# Minibinder design against a Microgenomates four helix bundle protein

The target is a four helix bundle protein from the Microgenomates group.

Target sequence: MTNMNTFRFRKFKVYQDSLKFRKEIRYLIDTYFPKKELYLLSDQLLRATNSVILNIAEGTDRSTDKDFANFLNKSQTSINEIVSCFDIALVDNYISEKVHDDYLFKAIHLVDQLTAFRNKLLKFPSK

Starting binder: MSKKFKKFLKKSKGKSGEEYIELARYYLKKYRENGGDEEEREDLMRMVTYAVRQASKQGLFFSI

Here is the predicted structure of the unmutated complex.
């Protein structure tokens, strides 16, 4: 019988939003990134995107809230890598400033969610 | 909180989600153009982040 808390990370808004973000990042790559980047920038961007998602999940049932907060920080540092990939795409002229803005705003939204979650864990630890 | 950011908060209330996205874009452009003043750059990014958060509350990100 599944506990209501089994796989509870699936209910986190930030986890759901990170899955949607990955779908949009795949669209970004498929639409704008040249095929020469397939195993370079495109691969790096997708790996960083996966890391955001997986660190939320991995951190959720760690033994302490401090450890959970550390995994949420790993998700945030992976978003820094994602934004760097966006910056490279802009500098190399794969995407316009408008496209860069739109994806940056989505990344900022996720960082805000992660920061709020991490702060709550550190301020009001349950374990 | 800086005096400039407090004025921004008063002026930015009551906007639509679309207006908040345009506000975020405006201040991000200013952030990109700002070459040296770290305090001003920090205020500009706070304005961007606030506007993005307000737009997000209205469901403008990651809608299906």
């Amino acid at each position: 019988m599944t506990n209501m808390n089994t796989f509870r990370f699936r209910k986190f808004k930030v986890y759901q939003d990170s899955l949607k973000f990955r779908k949009e990042i795949r669209y970004l790559i498929d639409t704008y990134f040249p095929k020469k980047e397939l195993y370079l920038l495109s691969d790096q961007l997708l790996r960083a995107t996966n890391s955001v998602i997986l660190n939320i999940a991995e951190g959720t049932d760690r033994s302490t809230d401090k450890d959970f907060a550390n995994f949420l920080n790993k998700s945030q540092t992976s978003i820094n890598e994602i934004v760097s990939c966006f910056d490279i795409a802009l500098v190399d002229n794969y995407i316009s400033e408008k496209v860069h803005d739109d994806y940056l705003f989505k990344a900022i939204h996720l960082v805000d969610q992660l920061t709020a979650f991490r702060n709550k864990l550190l301020k009001f630890p349950s374990k | 909180m800086s005096k400039k950011f407090k004025k921004f908060l008063k002026k930015s209330k009551g906007k639509s989600g679309e207006e908040y996205i345009e506000l975020a874009r405006y201040y991000l452009k200013k952030y990109r153009e700002n070459g040296g003043d770290e305090e001003e750059r920090e205020d500009l990014m706070r304005m961007v982040t606030y506007a993005v958060r307000q737009a997000s509350k209205q469901g403008l990100f990651f809608s299906i």

All structures and outcomes here are computed predictions, and none comes from an assay.

## The helix contacts and loop position 62

Once R32→M and R53→D are introduced, the starting design, our first baseline, becomes a weaker binder in the prediction. The binder's R32, on helix 2, forms salt bridges with target E97 and D101 and a hydrogen bond to H100, while its R53, on helix 3, pairs with target D112. The mutant cannot be placed reliably. Methionine cannot form those bridges and aspartate would probably repel D112, but the two effects are not separated.

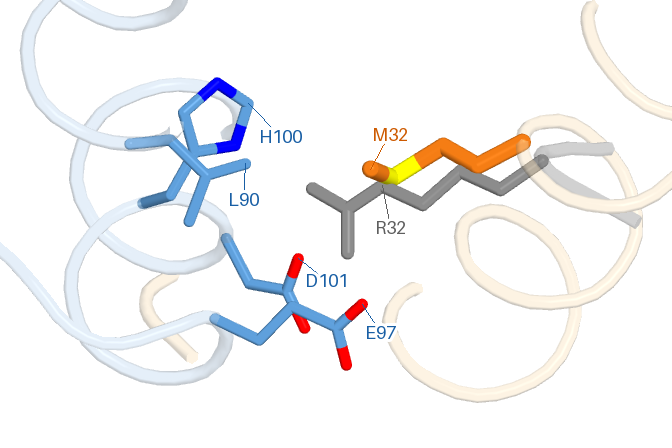
R32→M is overlaid on the baseline pose, with the old side chain gray, the new one orange, and target L90, E97, H100 and D101 blue. Here and below, any dashes link polar atoms that lie close in one sampled model; only those that persist from model to model count as bonds in the text.

If R25→P, L28→I, R53→T and S56→E go ahead, the baseline is predicted to remain the better binder by far. In the baseline, R25 bridges to target D101 and D102, L28 lies against target D101, L104 and F105, and S56 hydrogen-bonds to target H109. No dependable pose emerges for the mutant. Proline may disrupt helix 2, and trading away arginines while adding a glutamate probably suits this acidic surface poorly.

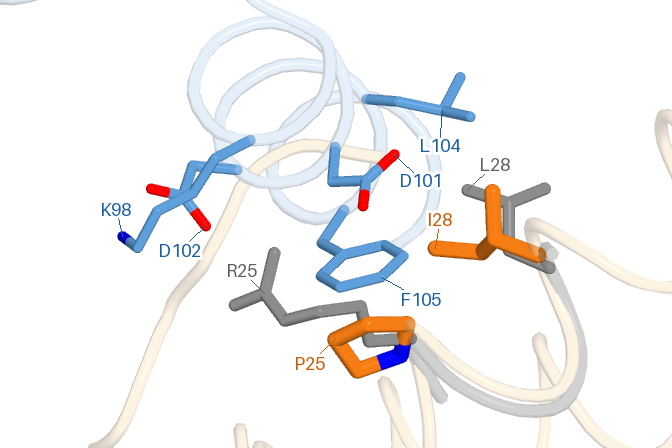
R25→P and L28→I are overlaid on the baseline pose beside target K98, D101, D102, L104 and F105.

If we introduce R32→K and F62→Y, we see looser predicted binding. The binder's F62, in the loop after helix 3, rests against target D17, K20, F21, E24, K106 and H109, with a backbone hydrogen bond to K20. Both mutations are conservative, one keeping a charge and the other a ring, yet the mutant's placement is uncertain and no contact accounts for the loss.

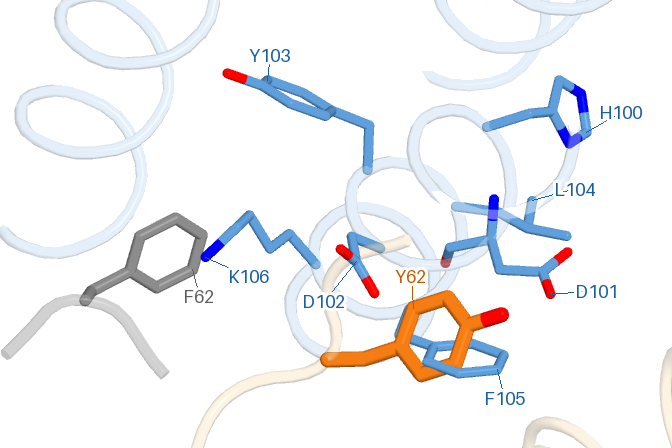
F62→Y is overlaid on the baseline pose near target residues H100 through K106.

Once F62→Y is introduced alone, the design again becomes a weaker predicted binder, so the added hydroxyl is enough to do harm. It may be hard to accommodate where the phenylalanine ring sits, although without a trustworthy pose that remains a guess.

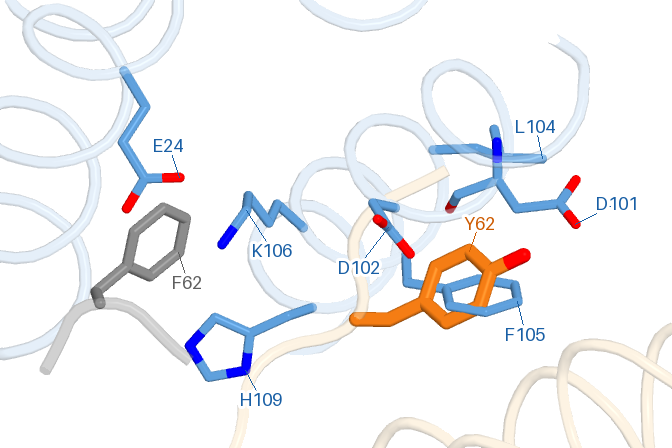
F62→Y is overlaid on the baseline pose among target residues including E24, F105, K106 and H109.

If R25→V and V52→L go ahead, the baseline is expected to stay the better binder. Valine cannot replace the salt bridges from binder R25 to target D101 and D102. The binder's V52 fits among target F105, I108 and H109, and leucine would add bulk there. The mutant's position is unresolved, and either mutation could be responsible.

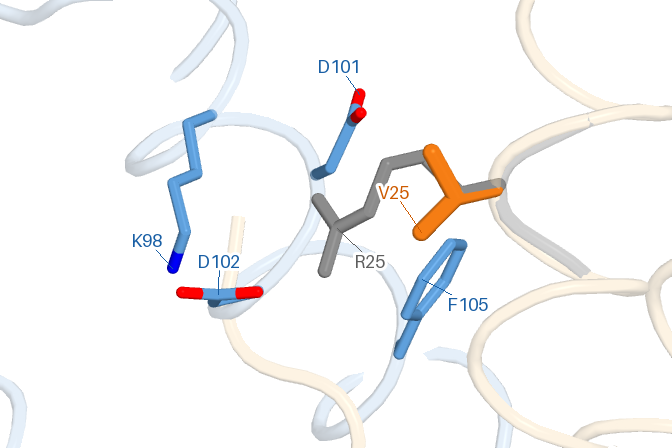
R25→V is overlaid on the baseline pose beside target K98, D101, D102 and F105.

If we introduce F62→D, we see far tighter predicted binding, and this mutant becomes the baseline. The ring's broad packing disappears, but binder D62 keeps the backbone hydrogen bond to target K20 and gains a salt bridge with target K13. With lysines nearby, a small acidic side chain seems to suit this site better than either aromatic one. Touching many target residues evidently does not guarantee a good fit.

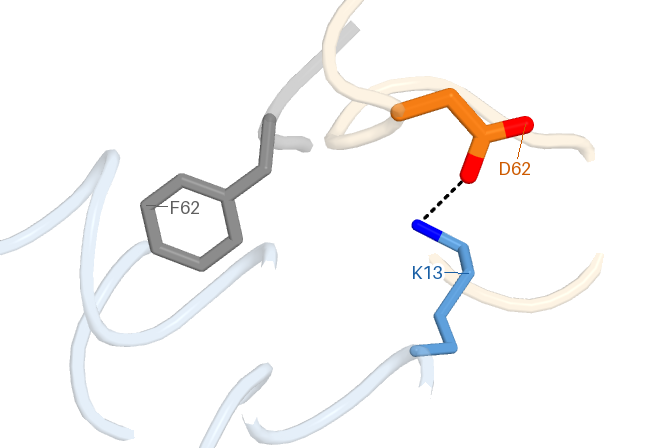
F62→D is shown near target K13, with the old binder laid onto the new pose.

## Helix 2 and the binder's tail

Once L28→Y and R32→H are introduced, the design becomes a weaker binder in the model. Binder Y28 covers the same target residues as the leucine, D101, L104 and F105, whereas binder H32 loses the arginine's hold on target E97, H100 and D101. The binder's R25 also loses its bridge to D101, and its I21 and S56 lose packing on target F105 and H109, respectively. Histidine is probably too short and too rarely charged for position 32, though the bulkier tyrosine may contribute.

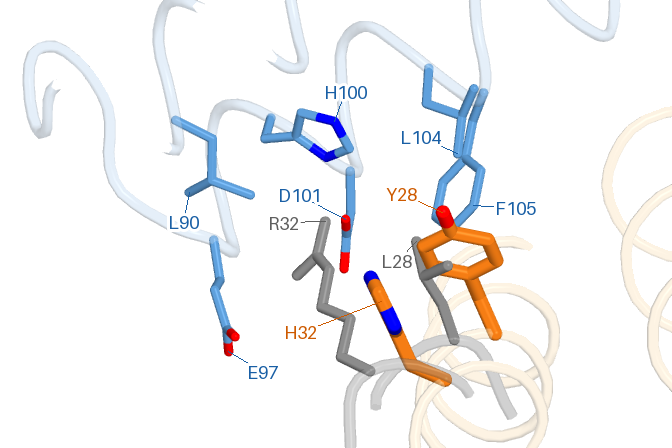
L28→Y and R32→H are shown with target E97, H100, D101, L104 and F105.

If A51→S and I64→L go ahead, the baseline is predicted to be outperformed, and both mutations carry forward. Binder position 51 makes no lasting target contact in either form. At the binder's tail, I64 has no stable partner, but L64 settles against target D17, K20, F21 and K106. Binder R25 gains packing on target D101, while binder S56 stops packing on target H109 and binder D62 loses its bridge to target K13. Leucine's different branching may help the tail lie on the target, but its effect is not isolated from the serine's.

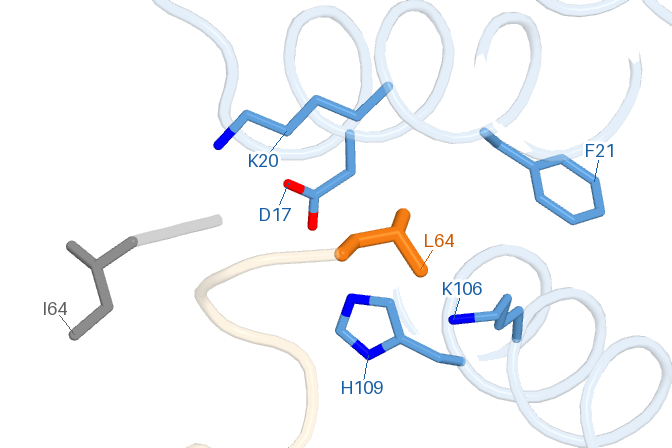
I64→L is shown with target D17, K20, F21, K106 and H109, with the old binder laid onto the new pose.

If we introduce L28→N, V52→M, R53→H and L64→R, we see much looser computed binding. Binder N28 exchanges its predecessor's packing around target L104 and F105 for a hydrogen bond to D101, and binder H53 reduces the salt bridge with target D112 to a hydrogen bond. The binder's M52 still meets target F105 and I108, but its R64 finds no steady partner, and its I21, R32 and T49 lose contacts too. The combined loss of hydrophobic cover and charge pairing plausibly explains the size of the drop.

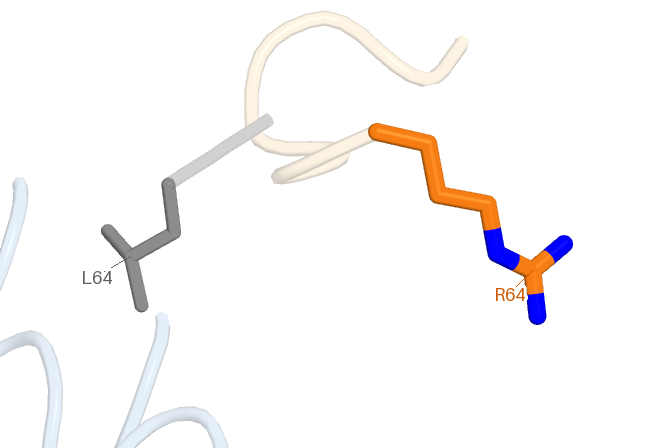
L64→R is shown with the old binder laid onto the new pose and no target residue close enough to draw.

Once K4→A and R25→Y are introduced, the design becomes a weaker predicted binder. Position 4, on binder helix 1, has no regular target contact before or after. Binder Y25 lies against target K98, D101 and F105 and hydrogen-bonds to K98 and D102. This removes a positive charge from beside K98, but the salt bridges to D101 and D102 go with it, and binder I21 leaves target F105. Here the neutral contacts apparently fail to repay those losses.

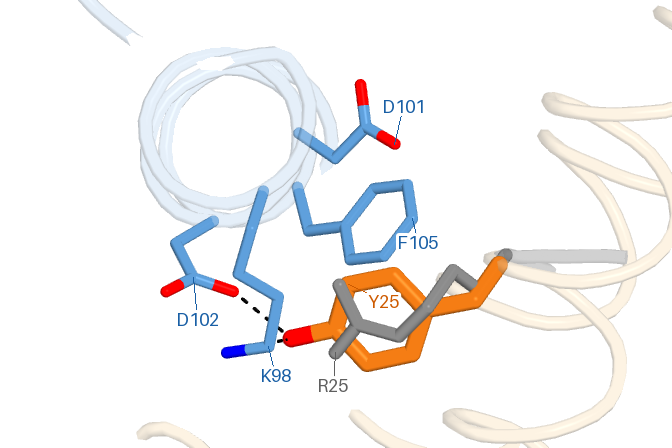
R25→Y is shown with target K98, D101, D102 and F105.

## Helix 3 and the patch around target F105

If M47→F goes ahead, the baseline is predicted to be roughly matched, and it stays in place. Neither side chain at this position on binder helix 3 engages the target consistently, so the ring probably has nothing to add.

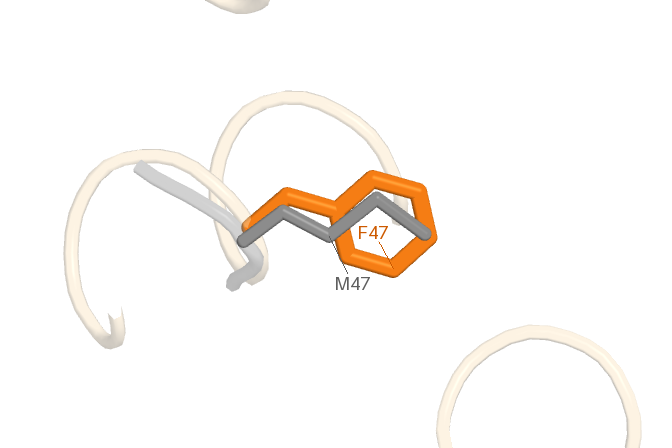
M47→F is shown with no target residue near enough to draw.

If we introduce T49→I and L64→N, we see essentially steady predicted binding, and neither mutation is kept. Binder I49 touches target I108, as the threonine does. Binder N64 gives up the tail's packing, while the binder's S56 regains packing on target H109 and its D62 regains the bridge to target K13. These gains, or the more hydrophobic isoleucine, may offset the loss, which suggests that the tail leucine is replaceable.

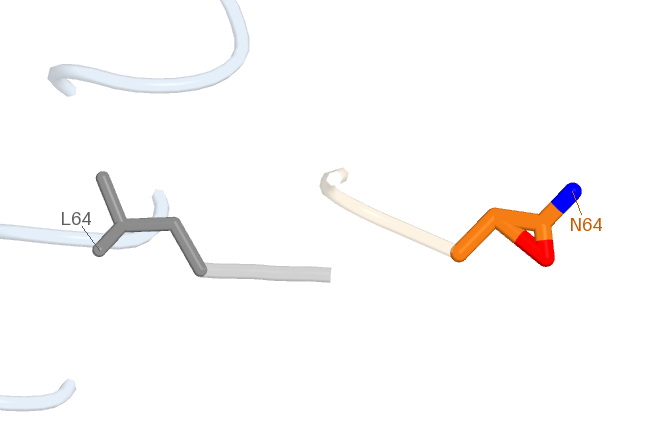
L64→N is shown with the old binder laid onto the new pose and no target residue within drawing range.

Once R25→Y is introduced by itself, the design becomes a weaker binder in the prediction. The tyrosine rests on target K98, D101 and F105 and hydrogen-bonds to D102, but the arginine's salt bridges are gone. Binder I21 again leaves target F105, and binder L64 slips off target K20. The tyrosine therefore does harm on this baseline without K4→A, probably through lost charge pairing.

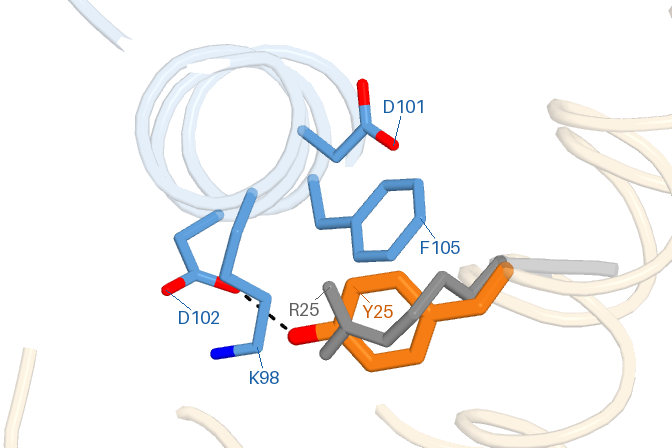
R25→Y is shown facing target K98, D101, D102 and F105.

If F61→L goes ahead, the baseline is expected to remain much the better binder. In the binder's loop, F61 spans target F105, K106 and H109. L61 keeps packing only on H109, though it adds a backbone hydrogen bond to K106. The binder's D62 now pairs with target K20, and its L64 reaches target D102 and F105. On helix 2, however, binder I21 loses target F105 and binder R25 loses target D101. The smaller side chain seems to rearrange the loop at the expense of this version of helix 2.

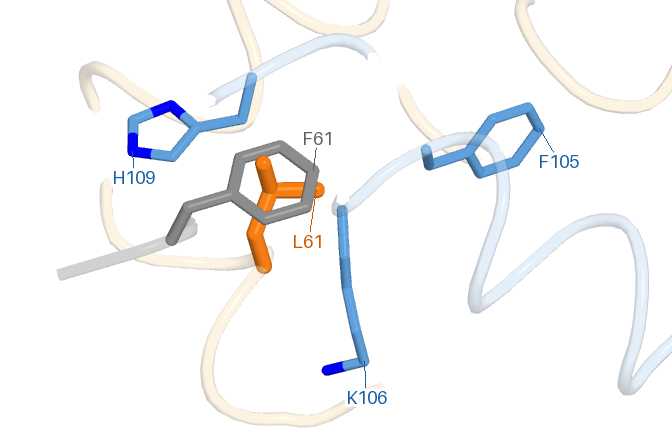
F61→L is shown with target F105, K106 and H109.

## Helix 1 and the face from target E97 to D112

If we introduce L9→I, we see about the same computed binding, and the baseline is retained. This position on binder helix 1 has no persistent target contact in either form, so an exchange of similar hydrophobic residues probably leaves the interface alone.

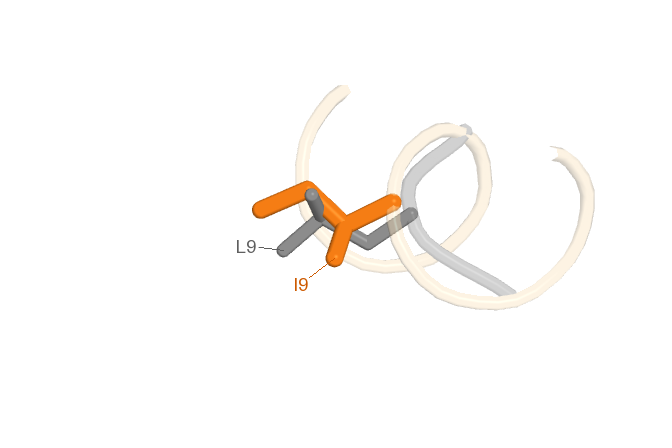
L9→I is shown with no target residue close enough to appear.

Once R25→Y and L60→A are introduced, the design becomes a weaker modelled binder. Binder loop position 60 holds no steady contact with either side chain. Binder Y25 again lies against target K98, D101 and F105 with a hydrogen bond to D102, and binder I21 again loses F105. The result resembles that of R25→Y alone, with no sign that the alanine compensates.

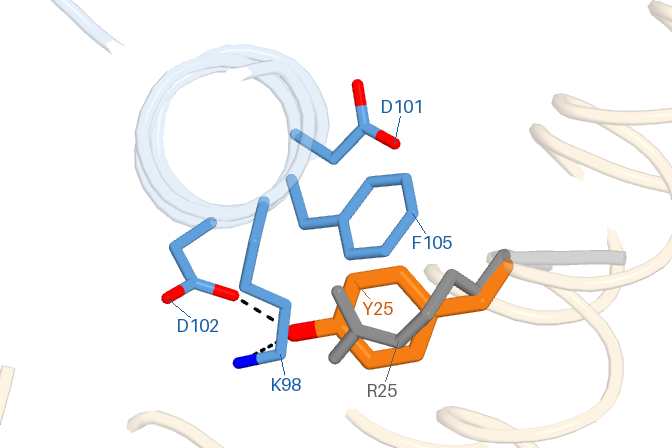
R25→Y is shown beside target K98, D101, D102 and F105.

If K4→A, R25→Y, S56→A and F61→L go ahead together, the baseline is predicted to be outperformed, and this mutant replaces it. Binder A4 stays out of the interface, while binder Y25 hydrogen-bonds to target D102 and leans on F105. Binder A56 packs against target H109 in place of the serine's hydrogen bond. Binder L61 now covers target F105, K106 and H109 and also makes the backbone hydrogen bond to K106.

Helix 3 gains packing, with the binder's V48, T49 and V52 reaching target F105, D112 and H109, respectively. Helix 2 gives some up: binder I21 leaves target F105, and binder R32 keeps only its salt bridges. The other three mutations all appear in mutants that lose to the same baseline, so S56→A is the only new ingredient. Alanine may let helix 3 settle in a way that accommodates Y25 and L61, but it is never tested alone, and the gain belongs to the combination.

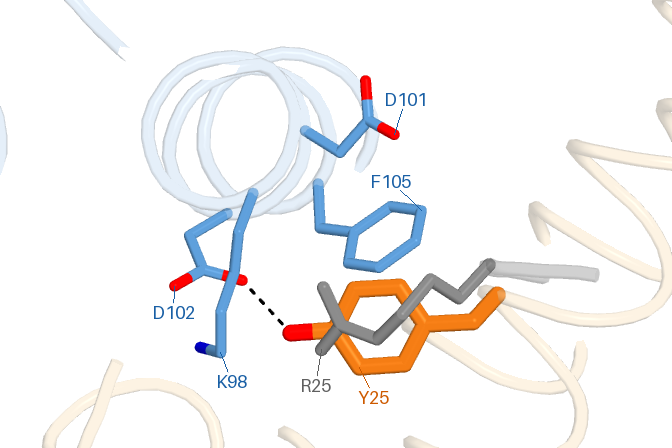
R25→Y is shown among target K98, D101, D102 and F105.

If we introduce R32→K, R46→D, T49→K and A56→G, we see far looser predicted binding. Binder K32 preserves the bridges to target E97 and D101, and binder position 46 has no stable target contact either way. Binder K49 keeps target I108 but loses D112, binder G56 only grazes target H109, and binder Y25 gains a hydrogen bond to target K98. These modest shifts do not fully explain so large a drop. Glycine may both remove useful packing and destabilize helix 3.

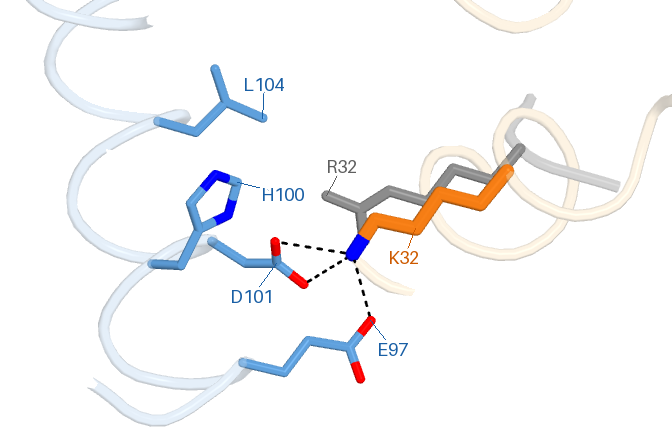
R32→K is shown with target E97, H100, D101 and L104.

## The interface as a whole

The best design carries K4→A, R25→Y, A51→S, S56→A, F61→L, F62→D and I64→L. It has a confidently modelled interface and is predicted to bind far better than the start.

Final binder: MSKAFKKFLKKSKGKSGEEYIELAYYYLKKYRENGGDEEEREDLMRMVTYSVRQAAKQGLLDSL

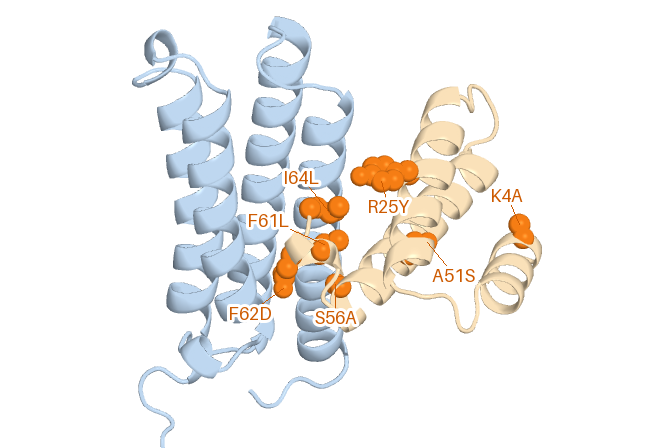
The whole final complex is shown with the target pale blue, the binder pale orange, and the side chains that differ from the start as orange spheres.

The predictions favor a hydrophobic center over target L104, F105, I108 and H109. The binder supplies it with small or medium side chains: A24 and L28 on helix 2, V48, T49, V52 and A56 on helix 3, and L61 in the loop. Positive charges flank this center, with binder R32 paired to target E97 and D101 and binder R53 to target D112. Every mutant that replaces either arginine fares worse, though always with other mutations present.

At binder position 62, aspartate is favored over phenylalanine or tyrosine, the clearest gain from a single mutation. In the final pose it pairs with target K20 despite lying near target E24. Binder L64 ends up against target D102 and F105, but appears less essential.

The predictions argue against making R25→Y or F61→L alone, since they succeed only together and alongside S56→A and K4→A. More tentatively, because the evidence comes from combined mutations, they disfavor proline or glycine in the contacting helices and a small polar residue at binder position 28. Single hydrophobic swaps away from the interface, at binder positions 9 and 47, leave predicted binding about where it is.